# A minibinder against citrate lyase acyl carrier protein

The surface this binder covers on the citrate lyase acyl carrier protein of Lactobacillus acidophilus is largely helical, with nonpolar side chains lying among charged ones and loops completing the site. The 70-residue binder meets it with two helices.

Target sequence: MEIKTTAVAGTLESSDIQIMISKGSDGIKIDLESEVKKAYGDQIEKVITETLKKYGLDNVNIKATDKGALDCVIKARTLAAAQRATETQDKPDLEVL

Starting binder sequence: SLEERLEGLNKFWDNIEAKLMVSVIIFKKIPGVSKKIKKKFAQKIAKIIRILGAIYEKEAKKLEKKIAQQ

Computed backbone of the complex, before any changes:
């Protein structure tokens, strides 16, 4: 699976997370902004990473701006961004969730 | 403005798509439902996302054209 364009999913509203995904070269790199980063940053990054790996992506840059999203929201936004960035949204794969 | 309409359409689709994806996650957690039924549900939701996503992209492209013609 290959990144074809930089893509965004999600909003900066309360209880959401905005995920920007772009092509990378050295694994999955996450730049996380979150007011709860000390307490939940590792969990947020784990959910993003697991979703990306299940979708078959392994060299990407992520900018994540968390406004208090639950894990299910993080999964959904990450998959949506990944599908947009790989231009595969015409064949959604929800078994990854 | 046309830009505000496009931004609103993009946000609306983002929220609908996310809610549909979350429904799959919630459905997978329901006890007493077979893996086969859970898979069929995910496939049905994926079809809905595909259909609605195509409609969204068509409408978004119409707005993008109008903005470019300003």
């Amino acid at each position: 699976m290959e990144i074809k364009t930089t893509a965004v999913a999600g909003t900066l509203e309360s209880s959401d997370i905005q995920i920007m995904i772009s092509k990378g070269s050295d694994g999955i790199k996450i730049d996380l902004e979150s007011e709860v980063k000390k307490a939940y940053g590792d969990q947020i990054e784990k959910v993003i990473t697991e979703t990306l790996k299940k979708y078959g992506l392994d060299n990407v840059n992520i900018k994540a701006t968390d406004k208090g999203a639950l894990d299910c929201v993080i999964k959904a936004r990450t998959l949506a961004a990944a599908q947009r960035a790989t231009e595969t949204q015409d064949k959604p794969d929800l078994e990854v969730l | 403005s046309l830009e505000e309409r496009l931004e609103g359409l993009n946000k609306f689709w983002d929220n609908i798509e996310a809610k549909l994806m979350v429904s799959v996650i919630i459905f997978k957690k329901i006890p007493g439902v077979s893996k086969k039924i859970k898979k069929k549900f995910a496939q049905k939701i994926a079809k809905i996302i595909r259909i609605l996503g195509a409609i969204y992209e068509k409408e978004a492209k119409k707005l993008e054209k109008k903005i470019a013609q300003q």

All structures and binding effects here are computed rather than measured, so they may be mistaken. Each variant is built on and compared with the working design, the best one so far.

## The middle of the first helix

How does changing the binder's Met21 to Val affect affinity for the target?

It is predicted to lower it sharply. Methionine reaches the target's Ala76, Leu79, Ala80, Leu94 and Leu97, whereas valine touches only Ala76. The short, branched side chain probably leaves this nonpolar patch underfilled, and the salt bridge from binder Lys11 to target Glu13 also goes.

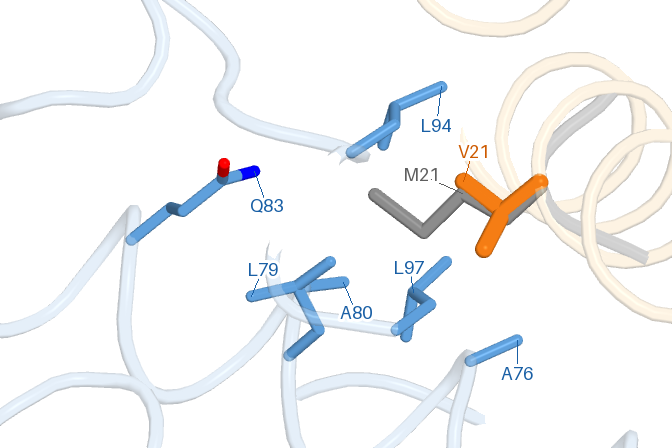
Met21 to Val near target Ala76, Leu79, Ala80, Leu94 and Leu97, with the old side chain gray, the new one orange and target residues blue. Here and below, any dashes link polar atoms that lie close in one sampled model; the text follows the consensus of the predictions, so the two can differ.

Is complex formation favoured or disfavoured by Met21 to Phe?

Strongly disfavoured, in the prediction. Phenylalanine reaches the same target residues as methionine, but binder Asp14 loses its backbone hydrogen bond to target Arg77, and binder Ala46 leaves target Pro92. A rigid ring may fit only by disturbing its surroundings.

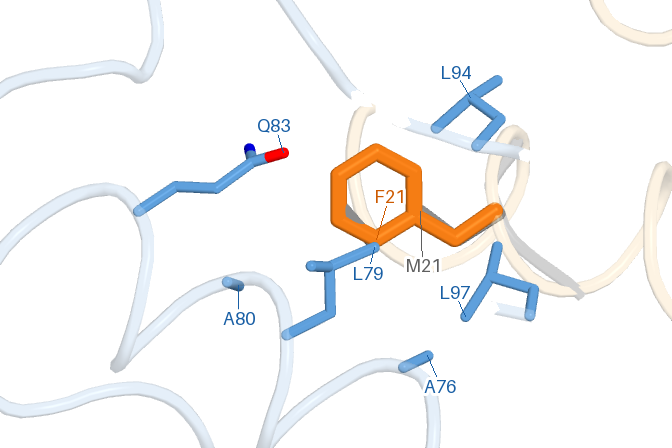
Met21 to Phe near target Ala76, Leu79, Ala80, Leu94 and Leu97.

What does Ala18 to Leu do to the interaction?

It tightens the modelled interaction. Alanine touches only target Arg77, while leucine also reaches Val73. The added nonpolar burial appears to outweigh a lost hydrogen bond between binder Asn15 and target Arg77. Leu18 joins the working design.

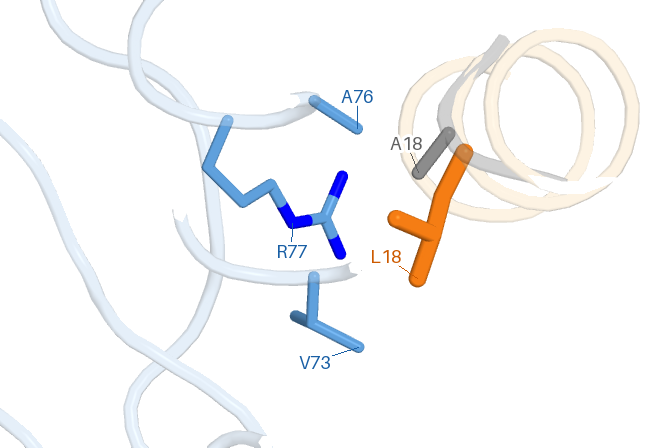
Ala18 to Leu beside target Val73, Ala76 and Arg77.

## The second helix

How does Ile55 to Pro change affinity?

It raises the predicted affinity, and Pro55 is carried forward. Neither residue has a steady contact with the target, although binder Asp14 gains a hydrogen bond to the backbone of target Gly10. Proline tends to bend or break helices and might shift how the binder sits, but local contacts do not explain the gain.

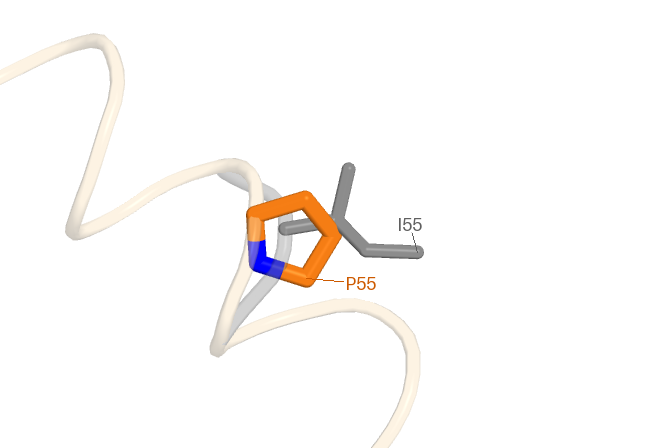
Ile55 to Pro, with no target residue close enough to draw.

Does Ile49 to Phe favour or disfavour the complex?

It is computed to disfavour it. Isoleucine lies against target Pro92 and Leu94, and phenylalanine keeps only Pro92. New contacts appear elsewhere, but binder Ala46 loses target Pro92 and the bond to target Gly10 disappears, suggesting that the ring unsettles the fit.

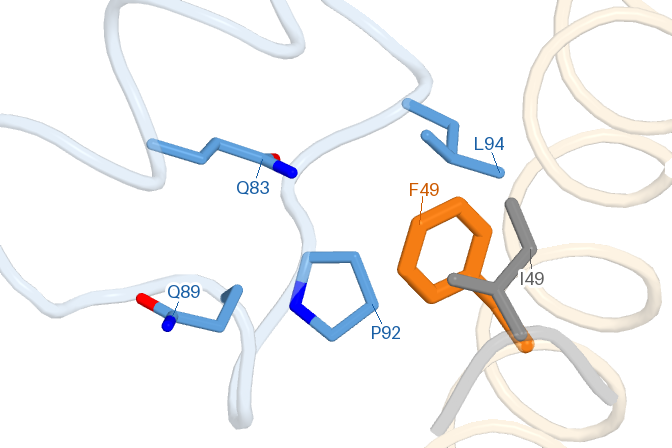
Ile49 to Phe near target Gln83, Gln89, Pro92 and Leu94.

## Around target Cys72 and Leu97

What happens to the interaction with Ile25 to Tyr?

Nothing notable is predicted, and isoleucine stays. At this first-helix position, tyrosine keeps the contacts with target Cys72 and Lys75 but gives up Leu97, while binder Glu57 comes to rest on target Gln89. There seems to be room for a ring, without a reward for it.

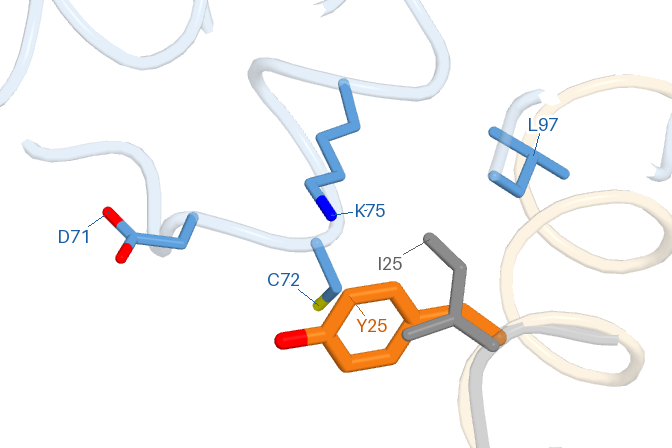
Ile25 to Tyr near target Asp71, Cys72, Lys75 and Leu97.

How do Ile26 to Met, Pro31 to Lys and Lys36 to Leu together change affinity?

They are expected to leave it about the same, so this variant is set aside. Met26 reaches from the first helix to target Cys72, which isoleucine does not steadily touch. Binder positions 31, in the loop, and 36, in the second helix, make no lasting target contact before or after. The individual effects cannot be separated.

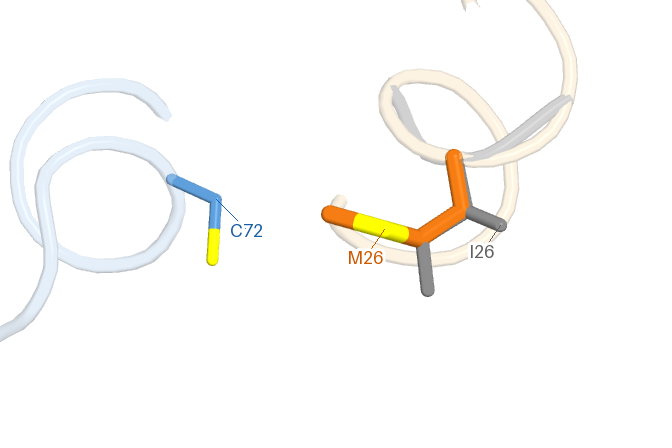
Ile26 to Met beside target Cys72.

Is complex formation helped or hindered by Lys28 to Ile?

Hindered, according to the prediction. Late in the first helix, lysine lies along target Leu97 and hydrogen bonds to its backbone. Isoleucine has no side-chain donor and only grazes that residue, and binder Val24 also loses target Leu94.

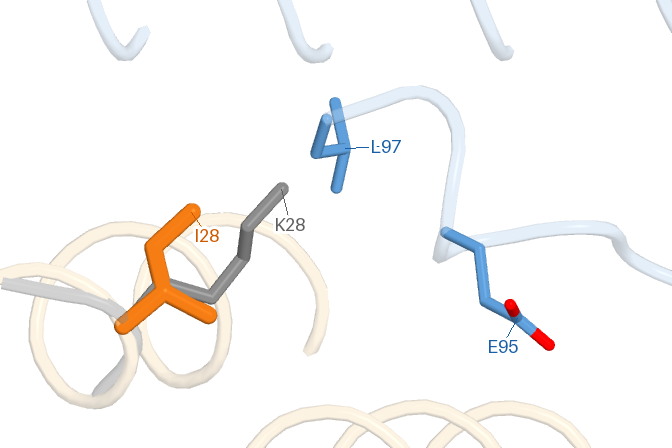
Lys28 to Ile near target Glu95 and Leu97.

## Along the first helix

What does returning Leu18 to Ala do to the interaction?

It loosens the computed interaction. Contact with target Val73 is lost while that with Arg77 remains, and a new salt bridge from binder Asp14 to that arginine does not compensate. This supports the idea that leucine helps by covering Val73.

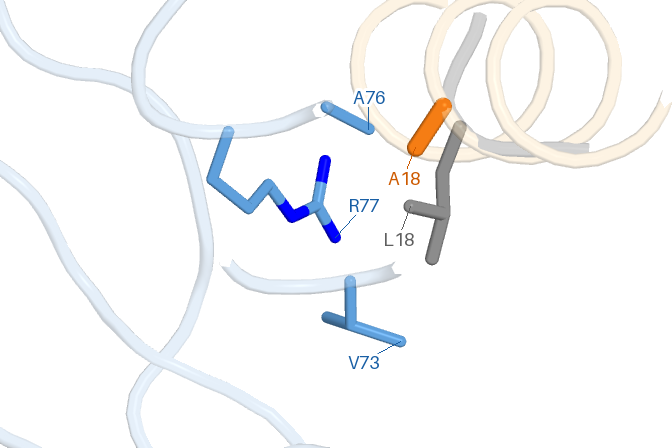
Leu18 to Ala beside target Val73, Ala76 and Arg77.

How does Leu18 to Asp change affinity?

Predicted affinity falls steeply. Aspartate forms a salt bridge with target Arg77 but abandons Val73, and the binder's contacts with target Gly10 and Asp90 also go. Placing a charge beside nonpolar surface probably costs more in lost hydration than the salt bridge returns.

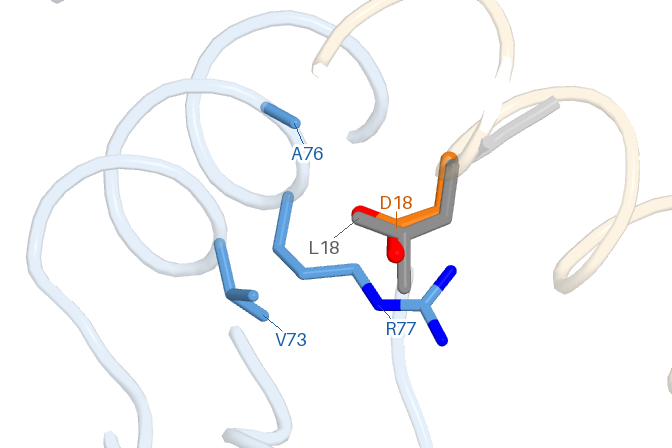
Leu18 to Asp beside target Val73, Ala76 and Arg77.

Is the complex favoured or disfavoured by Ile25 to Trp?

Neither; its predicted formation is about the same, and Ile25 remains. Tryptophan keeps target Cys72 but loses Lys75 and Leu97, while binder Lys39 gains a salt bridge to target Glu95. As with tyrosine, extra bulk brings no broader contact here.

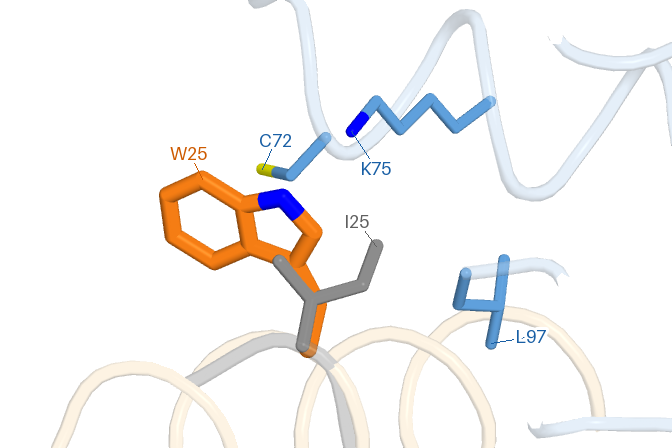
Ile25 to Trp near target Cys72, Lys75 and Leu97.

What does Asp14 to Ser do to the interaction?

It is predicted to loosen it. Aspartate forms a salt bridge with target Arg84 and a hydrogen bond to the backbone of Gly10. Serine loses both, though it keeps the backbone hydrogen bond to target Arg77 and adds a side-chain bond there. A neutral hydroxyl seems a poor replacement for a carboxylate at this positively charged spot.

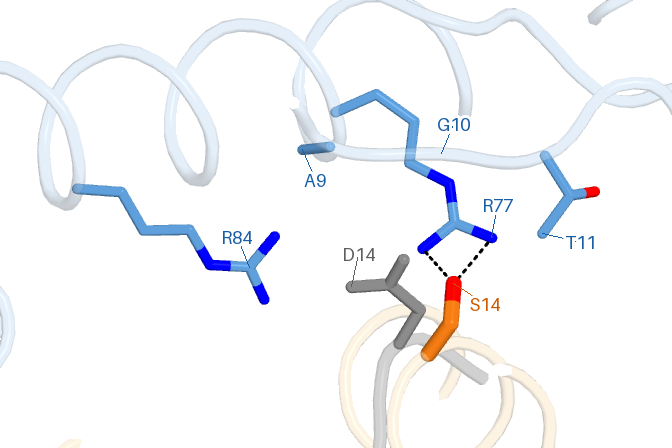
Asp14 to Ser near target Gly10, Arg77 and Arg84.

How does affinity respond to Lys28 to Leu?

The computed affinity drops. Leucine only brushes target Leu94 and Leu97, and the hydrogen bond to the Leu97 backbone disappears. Isoleucine fares similarly, which suggests that lysine's reach and polar tip matter more here than a nonpolar surface.

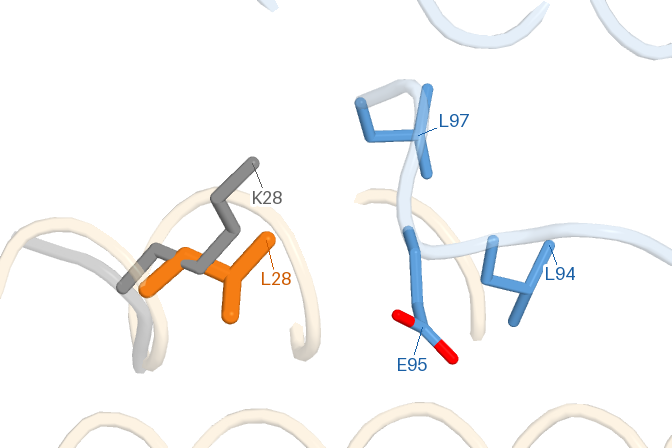
Lys28 to Leu near target Leu94, Glu95 and Leu97.

Does Phe27 to Met favour or disfavour complex formation?

Neither, as modelled, so Phe27 stays. Both side chains lack a steady target contact, consistent with a position outside the binding face.

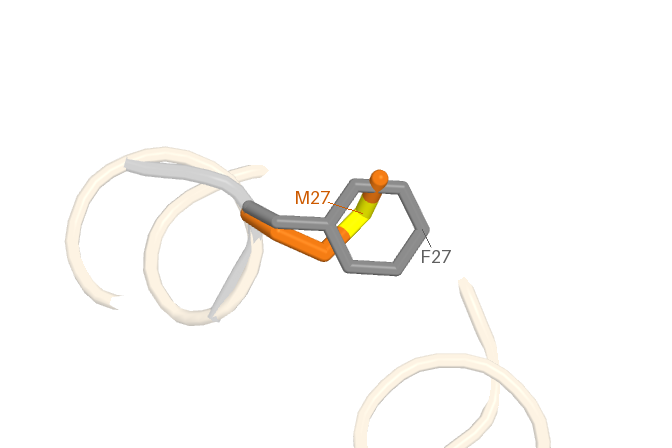
Phe27 to Met, with no target residue near enough to show.

## Across both helices

What do Met21 to His, Lys39 to Arg and Gln43 to His do to the interaction?

Together they are predicted to loosen it. His21 keeps methionine's neighbours and adds a hydrogen bond to the backbone of target Ala76. On the second helix, Arg39 adds a salt bridge to target Glu95, and His43 hydrogen bonds to that glutamate, which glutamine hardly reaches. Burying polar histidine in the nonpolar patch may outweigh these gains, but no single substitution can be blamed.

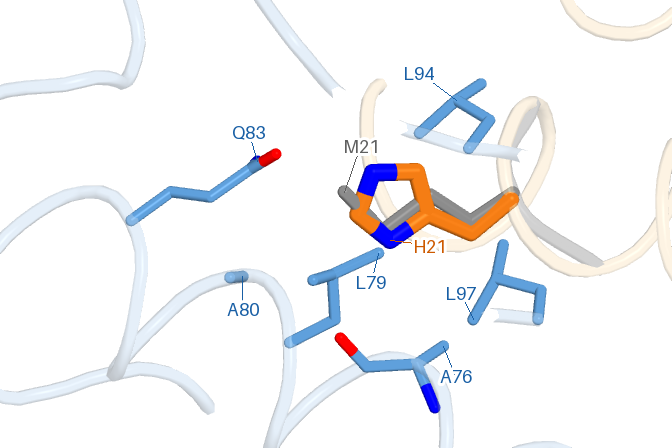
Met21 to His near target Ala76, Leu79, Ala80, Leu94 and Leu97.

How do Ile26 to Met, Lys36 to Leu and Ala60 to Arg change affinity?

They raise the predicted affinity slightly, and all are kept. None of the original residues steadily touches the target. Met26 now meets target Cys72, Arg60 on the second helix grazes target Gln89, and Leu36 still has no lasting contact. Met26 and Leu36 give no net gain alongside Lys31, but that comparison does not isolate Arg60, so the credit belongs to the set.

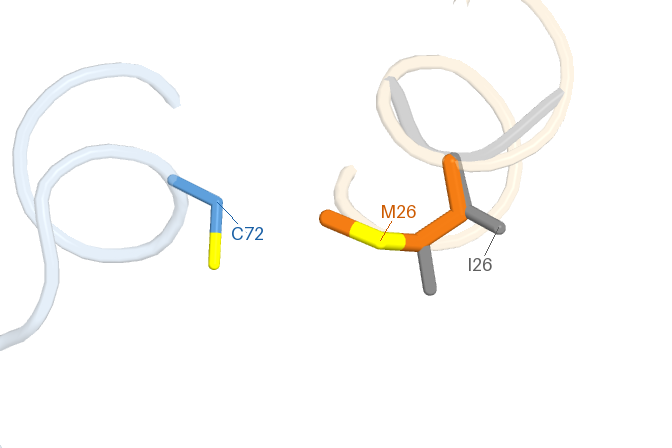
Ile26 to Met next to target Cys72.

## The whole interface

The best design carries Ala18 to Leu, Ile26 to Met, Lys36 to Leu, Ile55 to Pro and Ala60 to Arg. It is predicted to bind far better than the starting design, and its interface is modelled with confidence.

Final binder sequence: SLEERLEGLNKFWDNIELKLMVSVIMFKKIPGVSKLIKKKFAQKIAKIIRILGAPYEKERKKLEKKIAQQ

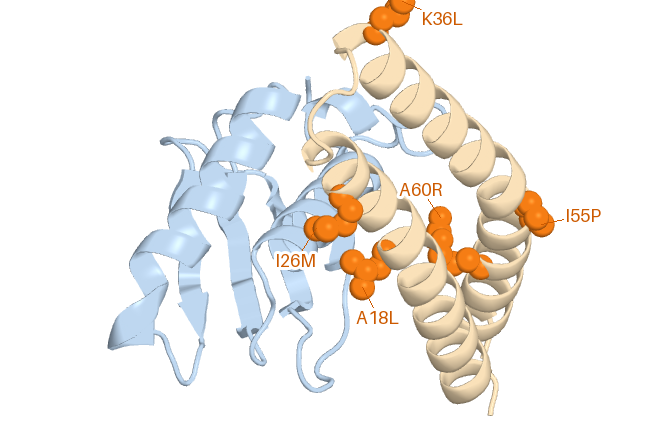
The final complex, with the target pale blue, the binder pale orange and side chains that differ from the start as orange spheres.

What does this target want from a binder?

The predictions favour a nonpolar centre of the proper shape: flexible Met21 in the patch formed by target Ala76, Leu79, Ala80, Leu94 and Leu97, Leu18 over target Val73, and Ile49 against target Pro92 and Leu94. They also favour polar anchors on either side, with the binder's acidic Asp14 paired with target Arg84 and its long Lys28 bonded to the backbone of target Leu97. Binder position 25 tolerates large aromatics and position 27 accepts methionine, while Pro55 is favoured for reasons that remain unclear.

On the binder, the predictions argue against a short branched side chain or a phenyl ring at 21, a tiny or acidic residue at 18, a bulky ring at 49, branched nonpolar residues at 28, and serine in place of the charge at 14. An added salt bridge or hydrogen bond does not by itself signal better predicted binding, especially when nonpolar contact is given up for it.